Engineer: The target is the protein YebF from Enterobacterales, with this sequence: MKKFILLTLLCFPGIALSATKTPSQKALDYCATVDSWAAQKVIDAELRKGKELDREKATASLINRTKLVSGKNAIQLGEWGQLYTQTIEVSVPYIDNQKKPMRLIVSSIISAEECSLTEPAYVDMTLGDYTSHQK

The starting antibody Fv, numbered sequentially along each chain, is: VH: QVQLVQSGAEVKKPGSSVKVSCKASGYTSFGNIGHWVRQAPGQGLEWIGYINPIIEKIEYNQKFKDKATITADESTNTAYMELSSLRSEDTAVYYCARRESGDQYWGQGTLVTVSS VL: DIQMTQSPSTLSASVGDRVTITCSASSSVELIHWYQQKPGKAPKLLIYTIPLLQSGVPARFSGSGSGTEFTLTISSLQPDDFATYYCHQNVQLPYTFGQGTKVEVK

Co-folded model of the target and the binder:
Amino acid sequence: MKKFILLTLLCFPGIALSATKTPSQKALDYCATVDSWAAQKVIDAELRKGKELDREKATASLINRTKLVSGKNAIQLGEWGQLYTQTIEVSVPYIDNQKKPMRLIVSSIISAEECSLTEPAYVDMTLGDYTSHQK
Amino acid sequence: QVQLVQSGAEVKKPGSSVKVSCKASGYTSFGNIGHWVRQAPGQGLEWIGYINPIIEKIEYNQKFKDKATITADESTNTAYMELSSLRSEDTAVYYCARRESGDQYWGQGTLVTVSS
Amino acid sequence: DIQMTQSPSTLSASVGDRVTITCSASSSVELIHWYQQKPGKAPKLLIYTIPLLQSGVPARFSGSGSGTEFTLTISSLQPDDFATYYCHQNVQLPYTFGQGTKVEVK
């Protein structure tokens, strides 16, 4: 009699597998951290201007990362592979903790191989509309 | 600033192997690409291969795939290249190089001399 | 493999001269890099993804070209510029260098 069907339900502990990032995703995530060279370069640039910043307390967060495309086609390039535009916010406290932290918006072109192919572009957002509203 | 410091010069006999180290010091970034390049005496530059440990990627120049083995230890920020079955034509200066944000950093070079 | 062929192999020049080095690829590449090397030293990256000058590289250096033909130009040669120059492509495996161009004092 060949109707013996043993259906074994394996309860996979797949929860850890579904949470595991790919090596490339780990690399892209690193590029959005304060430890990335893009973040460190812009902090260095402001320190060289004589700002009394506390680098050790700086933080960064991802605003956006978008695949570079030409029409429908993803842009991949040689050693770098898939290219992205990335924008992060870097917050750097002053040593004088009575001052508001400096907020920097940092933009670069990245890949999983390199946390910027170009010099990071950035702007200082701490002196924007907030000072104009505080008469 | 990043500095790459390579292991010292080696004199080897044909048929032996050598392992060259390349340690990064200063600010360390996670997952940078590490290249190996050689230069025979009086000759140009020749790319051997590269490793990116963060994305678990190793690429070799086909010419060297049976000659060179490239590895890295992220915990010590050190890359290694082992050359096997050495011949006199493997006599060269071997460089490591590391790219970071459009900048490149090169080790001082390791002279490997293969002579009987 | 993409062969990178530089011309000339050796160039004699004087301080103040305009120097042009060409690099021909055996098939089209999207971009190249230029390196400078002095005797007993590691190579130094001058131009990353033409035409971008690296930090600290003087403005007298420039790179141009596309497809299979690329140039490195030194607009006014200085004493520090006597060296060997290499083009490099990293867009197709295996990555390759040109054979080098030695710029030497006339």

Analyst: Every structure and binding effect here is a prediction from computer-built interfaces, not a measurement.

Engineer: How does the first candidate fare, with heavy-chain Ile55Thr and Lys57Glu plus light-chain Glu30Arg and Tyr95Ser?

Analyst: It ranks far lower than the starting design, which remains the parent. In the parent's CDR-H2, Ile55 rests against target Pro23, Ala112 and Glu113, and Lys57 forms a salt bridge with Glu113. Light-chain Glu30 and Tyr95 meet target Leu77 and Glu79, respectively. The candidate has no reliable pose, so repulsion between its new Glu57 and target Glu113 is only a plausible contributor.

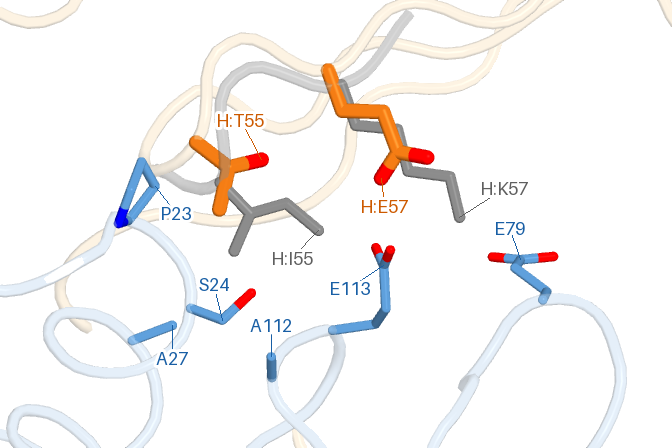
Heavy-chain Ile55Thr and Lys57Glu are overlaid on the parent's pose near target Pro23, Glu79 and Glu113, with old side chains gray, new ones orange and target residues blue. Only one of the repeated predictions is pictured each time, with dashes for its possible hydrogen bonds; the text follows the consensus of the predictions, so the two can differ.

Engineer: What about heavy-chain Ile54Ala, Ile55Thr and Glu100Met with light-chain Tyr95Pro?

Analyst: The calculation disfavors it. The parent's Ile54 and Ile55 cover a patch that includes target Pro23, Ala27 and Ala112, and smaller side chains could leave it exposed. Glu100 in CDR-H3 only grazes the target, while Tyr95 in CDR-L3 meets target Glu79. With the new pose uncertain, no single cause emerges.

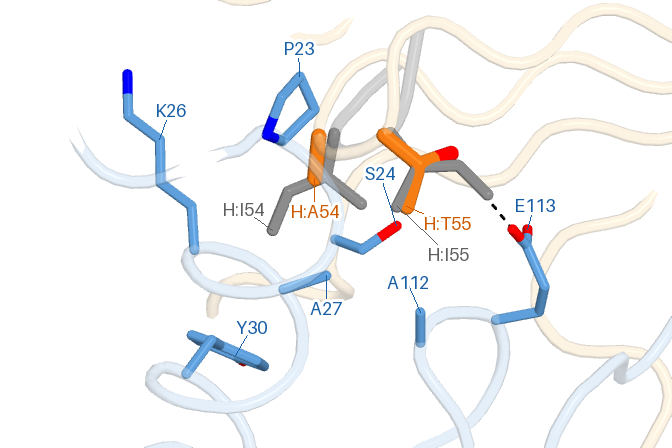
Heavy-chain Ile54Ala and Ile55Thr appear near target Pro23, Ala27 and Ala112.

Engineer: And heavy-chain Ile55Trp with light-chain Tyr48Arg?

Analyst: It ranks about level, so the parent stays. Trp55 keeps the isoleucine's partners and adds target Ser24. In the light-chain framework, Arg48 replaces hydrogen bonds to target Trp80 and Glu114 with a salt bridge to Glu114 and a hydrogen bond to the Leu117 backbone. The pose shifts and light-chain Thr49 leaves target Trp80, so gains and losses may cancel.

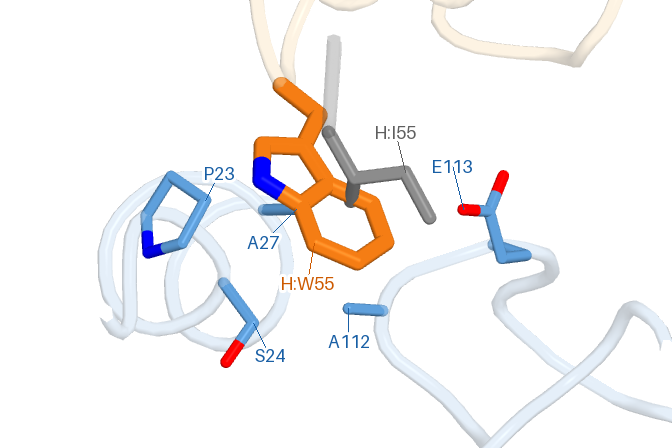
Heavy-chain Ile55Trp is shown with target Pro23, Ser24, Ala112 and Glu113.

Engineer: What comes of heavy-chain Ser101Trp with light-chain Val91Thr?

Analyst: The pair is computed to be unfavorable. Trp101 in CDR-H3 keeps the backbone hydrogen bond to target Glu114 and reaches Ser116 and Thr118, but leaves Trp37. Light-chain residue 91 stays marginal. As the binder shifts, heavy-chain Ile33 loses target Glu113 and light-chain His33 loses target Trp80, perhaps the price of fitting a large ring.

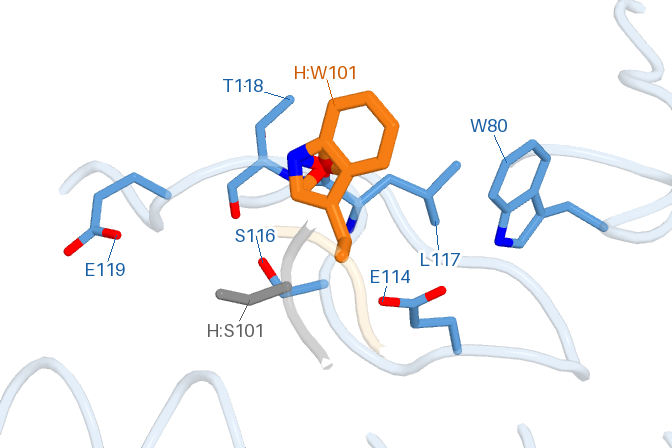
Heavy-chain Ser101Trp is shown near target Glu114, Ser116 and Thr118, with the parent laid onto the new pose.

Engineer: How about Ser29Gly, Glu100Asp, Gly102Ile and Asp103Ser, all heavy-chain?

Analyst: The calculation finds little difference, and the parent is retained. Asp100 gains a hydrogen bond to target Trp37, but Ile102 lacks the glycine's backbone bond to target Glu114. Gly29 in CDR-H1 loosens contact with target Tyr30, and residue 103 has no steady partner either way. In the shifted pose, heavy-chain Tyr50 replaces Asn52 in bonding to target Glu113. It looks like an even trade.

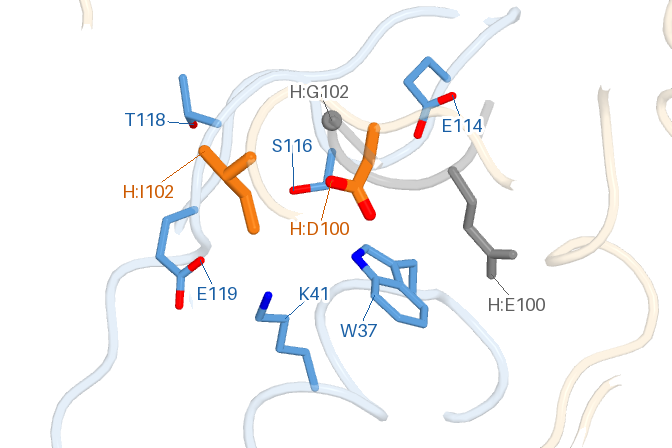
Heavy-chain Glu100Asp and Gly102Ile appear with target Trp37 and Glu114.

Engineer: What happens with heavy-chain Ile54Val and light-chain Glu30Arg?

Analyst: This candidate is strongly disfavored by the calculation. The parent's Ile54 touches target Ala27, and its Glu30 in CDR-L1 touches target Leu77, but the candidate cannot be placed reliably. Glu30Arg also featured in the earlier large drop, which makes it suspect without isolating it.

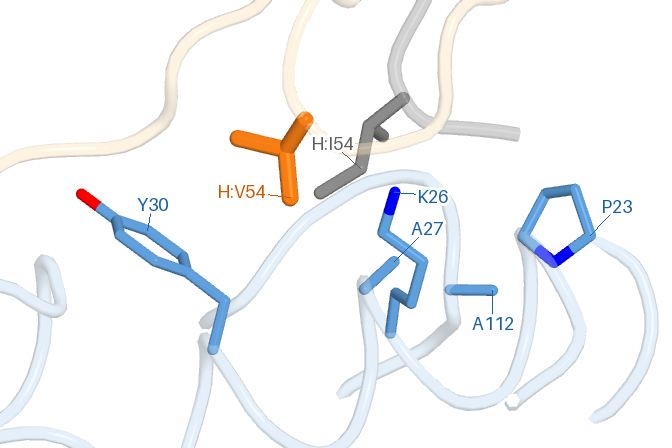
Heavy-chain Ile54Val is drawn near target Lys26, Ala27 and Tyr30.

Engineer: And heavy-chain Ile54Trp, Glu100Phe and Ser101Trp with light-chain Tyr95His?

Analyst: That ranks lower. Large rings replace the residues near target Ala27, Trp37 and Glu114, and histidine replaces the tyrosine against target Glu79. Crowding is conceivable, but the pose is too uncertain to show it.

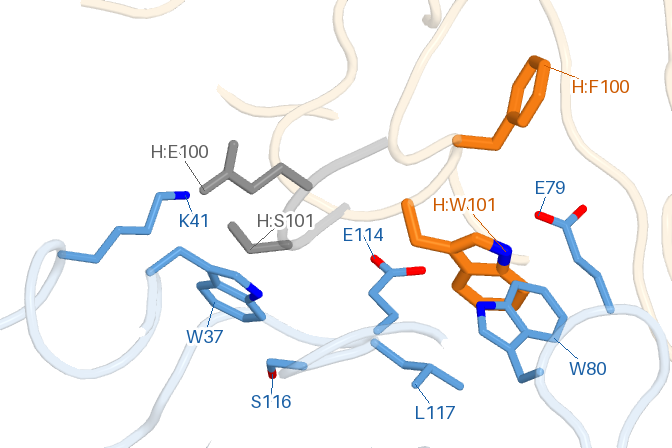
Heavy-chain Ser101Trp and Glu100Phe are overlaid on the parent's pose near target Trp37, Trp80 and Glu114.

Engineer: Where does heavy-chain Ser29Leu with light-chain Leu52Thr land?

Analyst: It ranks lower than the parent. Ser29 sits against target Tyr30, whereas leucine only brushes it, and Thr52 in CDR-L2 loses a faint contact with target Thr118. The binder moves, gaining a hydrogen bond from heavy-chain Tyr27 to target Asp44 but pulling heavy-chain Ile55 off target Glu113 and Ser101 off target Trp37. Those losses may outweigh the gains.

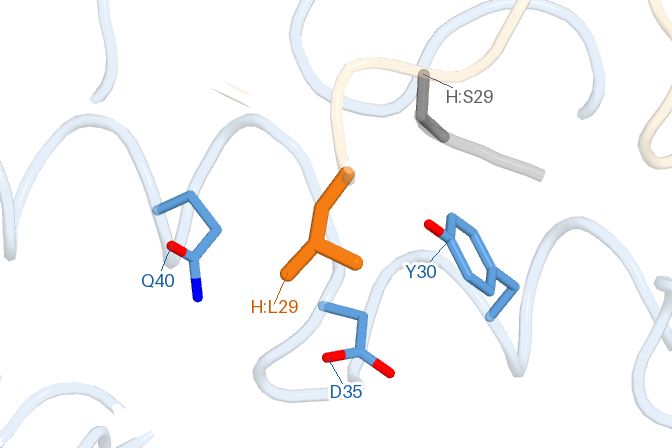
Heavy-chain Ser29Leu is shown with target Tyr30, Asp35 and Gln40.

Engineer: What about heavy-chain Ile55Leu and Ser101Ile?

Analyst: The pair is computed to be favorable and becomes the new parent. Leu55 exchanges target Pro23 for Ala27 while keeping Ala112 and Glu113. Ile101 retains the backbone bond to target Glu114 and trades Trp37 for Trp80 and Leu117, nonpolar partners that suit an aliphatic side chain. Neighboring Ile54 gains target Lys26 and Tyr30. Better hydrophobic burial may offset the loss of heavy-chain His35's hydrogen bond to target Glu79, though neither substitution earns the credit alone.

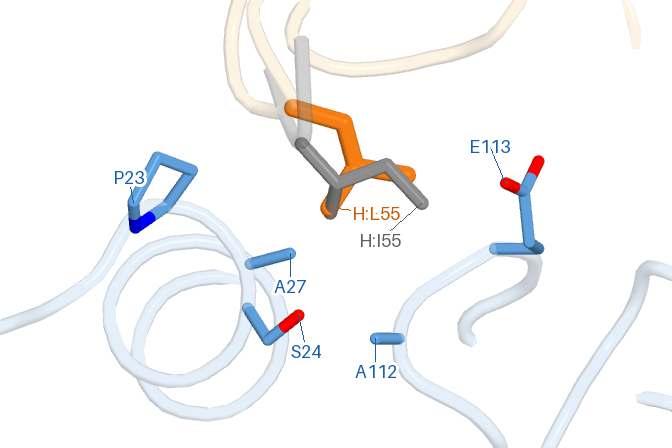
Heavy-chain Ile55Leu appears with target Pro23, Ala27, Ala112 and Glu113.

Engineer: How do heavy-chain Gly31Lys, Glu100Gly and Asp103Phe do with light-chain Tyr95Trp?

Analyst: They are favored by the calculation, and all pass into the new parent. Lys31 in CDR-H1 lies against target Tyr30, which glycine only grazed. Light-chain Trp95 swaps a faint touch on target Glu79 for packing against Trp80. Gly100 and Phe103 surrender contact with target Trp37, and the salt bridge from Asp103 to target Lys41 goes too. In the shifted pose, however, Ile101 forms a backbone-to-backbone hydrogen bond with target Leu117, possibly helped by the flexibility of the adjacent glycine.

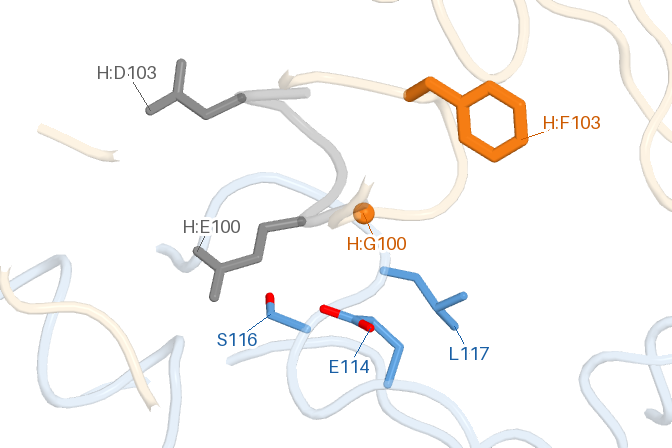
Heavy-chain Glu100Gly and Asp103Phe are shown near target Glu114, Ser116 and Leu117, with the old binder laid onto the new pose.

Engineer: What do heavy-chain Ser29Ile and Arg99Met do?

Analyst: They rank lower, leaving the parent in place. Arg99 in CDR-H3 lies against target Trp37 and forms a salt bridge with Glu114. Uncharged methionine does neither and meets target Trp80 instead. Ile29 loses the serine's contact with target Asp35, and Ile101's backbone bond to target Leu117 disappears. The missing charge pair is a likely contributor.

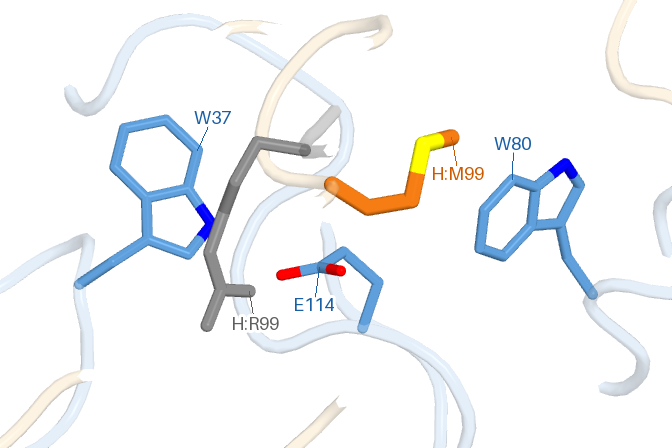
Heavy-chain Arg99Met is drawn with target Trp37, Trp80 and Glu114.

Engineer: And heavy-chain Asn52Lys with Ile54Leu?

Analyst: The result is computed to be roughly neutral, so neither is kept. In CDR-H2, Lys52 turns a slight contact with target Glu113 into a salt bridge, but heavy-chain Tyr50 loses its hydrogen bond to that residue, so one polar partner may simply replace another. Leu54 covers target Ala27 and Tyr30 just as isoleucine does.

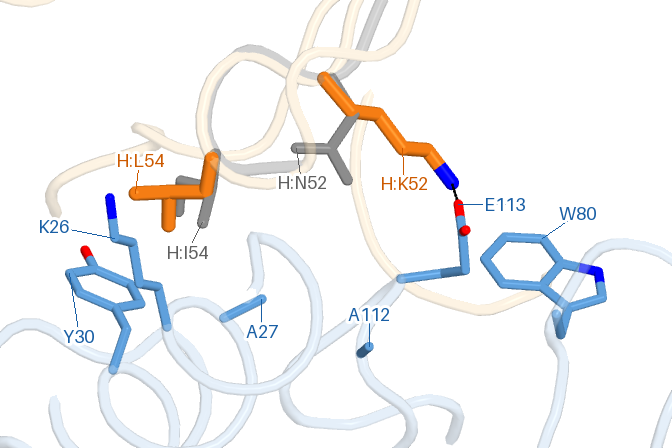
Heavy-chain Ile54Leu and Asn52Lys appear with target Ala27, Tyr30 and Glu113.

Engineer: What about heavy-chain Ile33Val and Arg99Ile?

Analyst: The calculation disfavors them. Val33 in CDR-H1 gives up only light contacts with target Glu113 and Glu114. Like methionine, Ile99 meets target Trp80 and forfeits Trp37 and the Glu114 salt bridge, and Ile101 again loses its backbone bond to target Leu117. The repetition suggests that arginine helps hold this loop in place, although neither replacement comes alone.

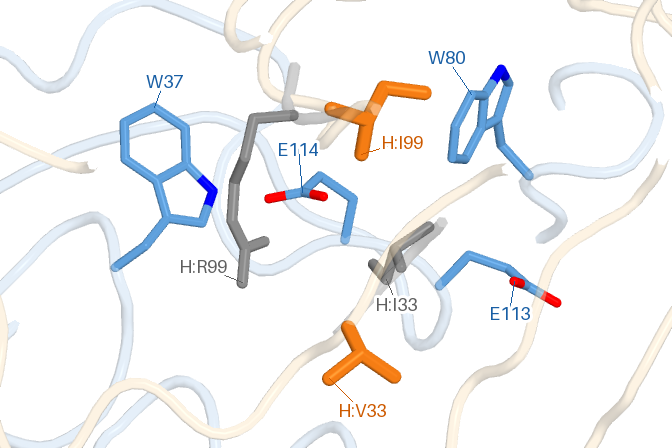
Heavy-chain Arg99Ile and Ile33Val are shown with target Trp37, Trp80, Glu113 and Glu114.

Engineer: How do heavy-chain Ser29Val, Glu56Phe and Ile101Tyr fare with light-chain Glu30Val?

Analyst: They are computed to be strongly unfavorable. Tyr101 reaches target Trp37, Thr118 and Glu119, hydrogen-bonding to the last, but gives up Trp80 and the backbone bond to Leu117. Val29 loosens contact with target Asp35, Phe56 loses a faint touch on target Pro23, and light-chain Val30 keeps target Leu77. The wider reach at 101 may be a poor substitute for isoleucine's fit.

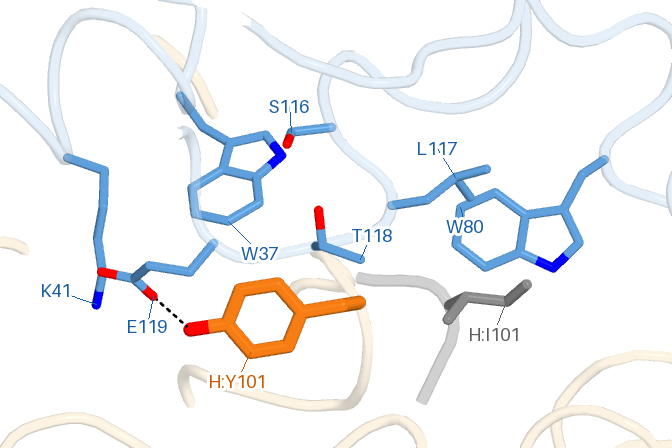
Heavy-chain Ile101Tyr is drawn among target Trp37, Trp80, Leu117 and Glu119.

Engineer: What follows from heavy-chain Ile33Gly and Ile54Leu?

Analyst: This candidate ranks higher and becomes the parent. Gly33 drops the isoleucine's slight contacts with target Glu113 and Glu114, while Leu54 preserves packing on target Ala27 and Tyr30. Heavy-chain Asn52 gains a hydrogen bond to target Glu113, perhaps because the missing side chain leaves room. Ile54Leu was also part of a neutral pair, which points toward the glycine without proving it.

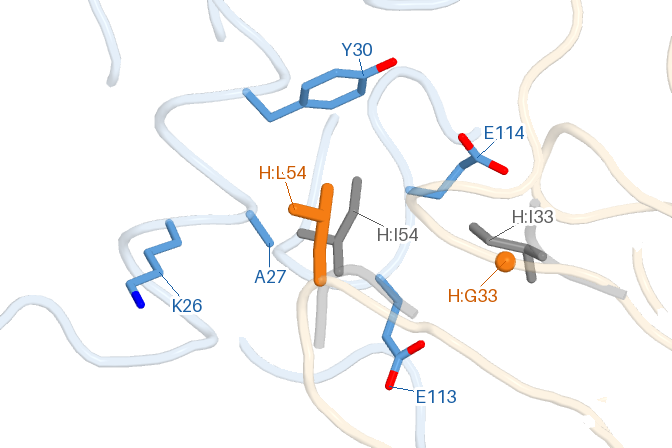
Heavy-chain Ile54Leu and Ile33Gly appear with target Ala27, Tyr30, Glu113 and Glu114.

Engineer: And heavy-chain Ile101Lys and Gln104Trp with light-chain Leu31Trp and Val91Lys?

Analyst: That ranks far lower. Lys101 bonds to the backbone of target Thr118 instead of Leu117 and leaves Trp80, while Trp104 loses the glutamine's hydrogen bond to target Lys41. Light-chain Trp31 adds target Trp80, but Lys91 no longer packs against target Leu77. The shifted pose also breaks the links from heavy-chain Asn52 to target Glu113 and from Lys57 to target Glu79. Putting charges at nonpolar contacts may contribute.

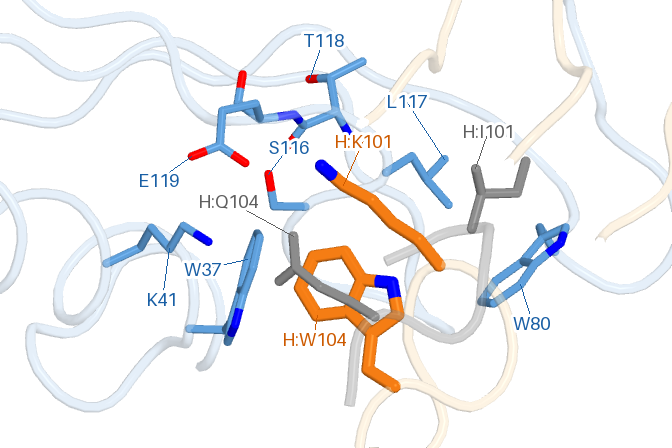
Heavy-chain Ile101Lys and Gln104Trp are shown with target Lys41, Trp80, Leu117 and Thr118.

Engineer: What about heavy-chain Ile58Thr and Gly102Val?

Analyst: They are disfavored by the calculation. Neither position, in CDR-H2 and CDR-H3 respectively, has a steady target contact before or after. Yet Ile101 loses its backbone bond to target Leu117, and Gln104 its hydrogen bond to target Lys41. An indirect change in loop shape could be responsible.

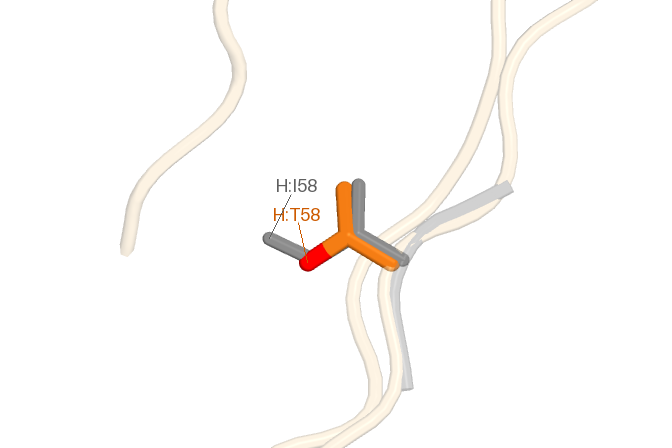
Heavy-chain Ile58Thr is shown with no target residue close enough to draw.

Engineer: Which design is best overall?

Analyst: The one carrying heavy-chain Gly31Lys, Ile33Gly, Ile54Leu, Ile55Leu, Glu100Gly, Ser101Ile and Asp103Phe with light-chain Tyr95Trp. It ranks far higher than the start, with a confidently predicted interface. Its sequence is: VH: QVQLVQSGAEVKKPGSSVKVSCKASGYTSFKNGGHWVRQAPGQGLEWIGYINPLLEKIEYNQKFKDKATITADESTNTAYMELSSLRSEDTAVYYCARRGIGFQYWGQGTLVTVSS VL: DIQMTQSPSTLSASVGDRVTITCSASSSVELIHWYQQKPGKAPKLLIYTIPLLQSGVPARFSGSGSGTEFTLTISSLQPDDFATYYCHQNVQLPWTFGQGTKVEVK

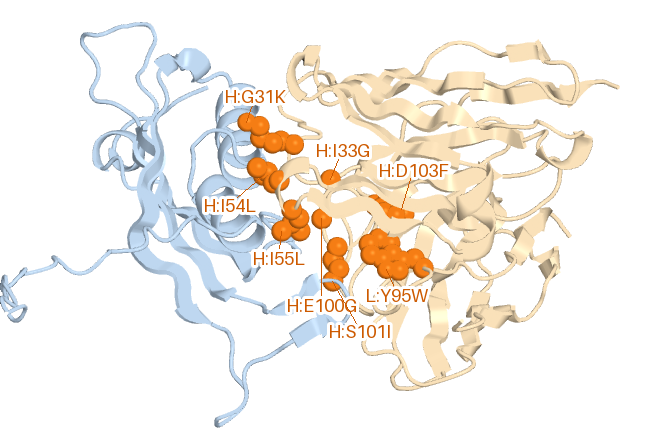
The whole final complex shows the target in pale blue, the binder in pale orange and the side chains that differ from the start as orange spheres.

Engineer: So what does this target want from a binder?

Analyst: The predictions favor polar partners for its acidic residues: heavy-chain Arg99 for target Glu114, Tyr50 and Asn52 for target Glu113, and Lys57 for both target Glu113 and Glu79. They favor medium aliphatic side chains on its nonpolar patches, with heavy-chain Leu54 and Leu55 around target Ala27, and Ile101 against target Trp80 and Leu117, backed by its backbone hydrogen bond. Light-chain Trp95 also meets target Trp80, light-chain Leu31 and Val91 cover target Leu77, and heavy-chain Lys31 lies on target Tyr30. Glycines at heavy-chain 33 and 100 may give their neighbors room.

Candidates tend to rank lower with an uncharged residue at heavy-chain 99, a large ring or lysine at 101, a larger hydrophobic residue at 29, or arginine at light-chain 30. All these substitutions come in combinations, so the calculations favor avoiding them without establishing the cost of any one.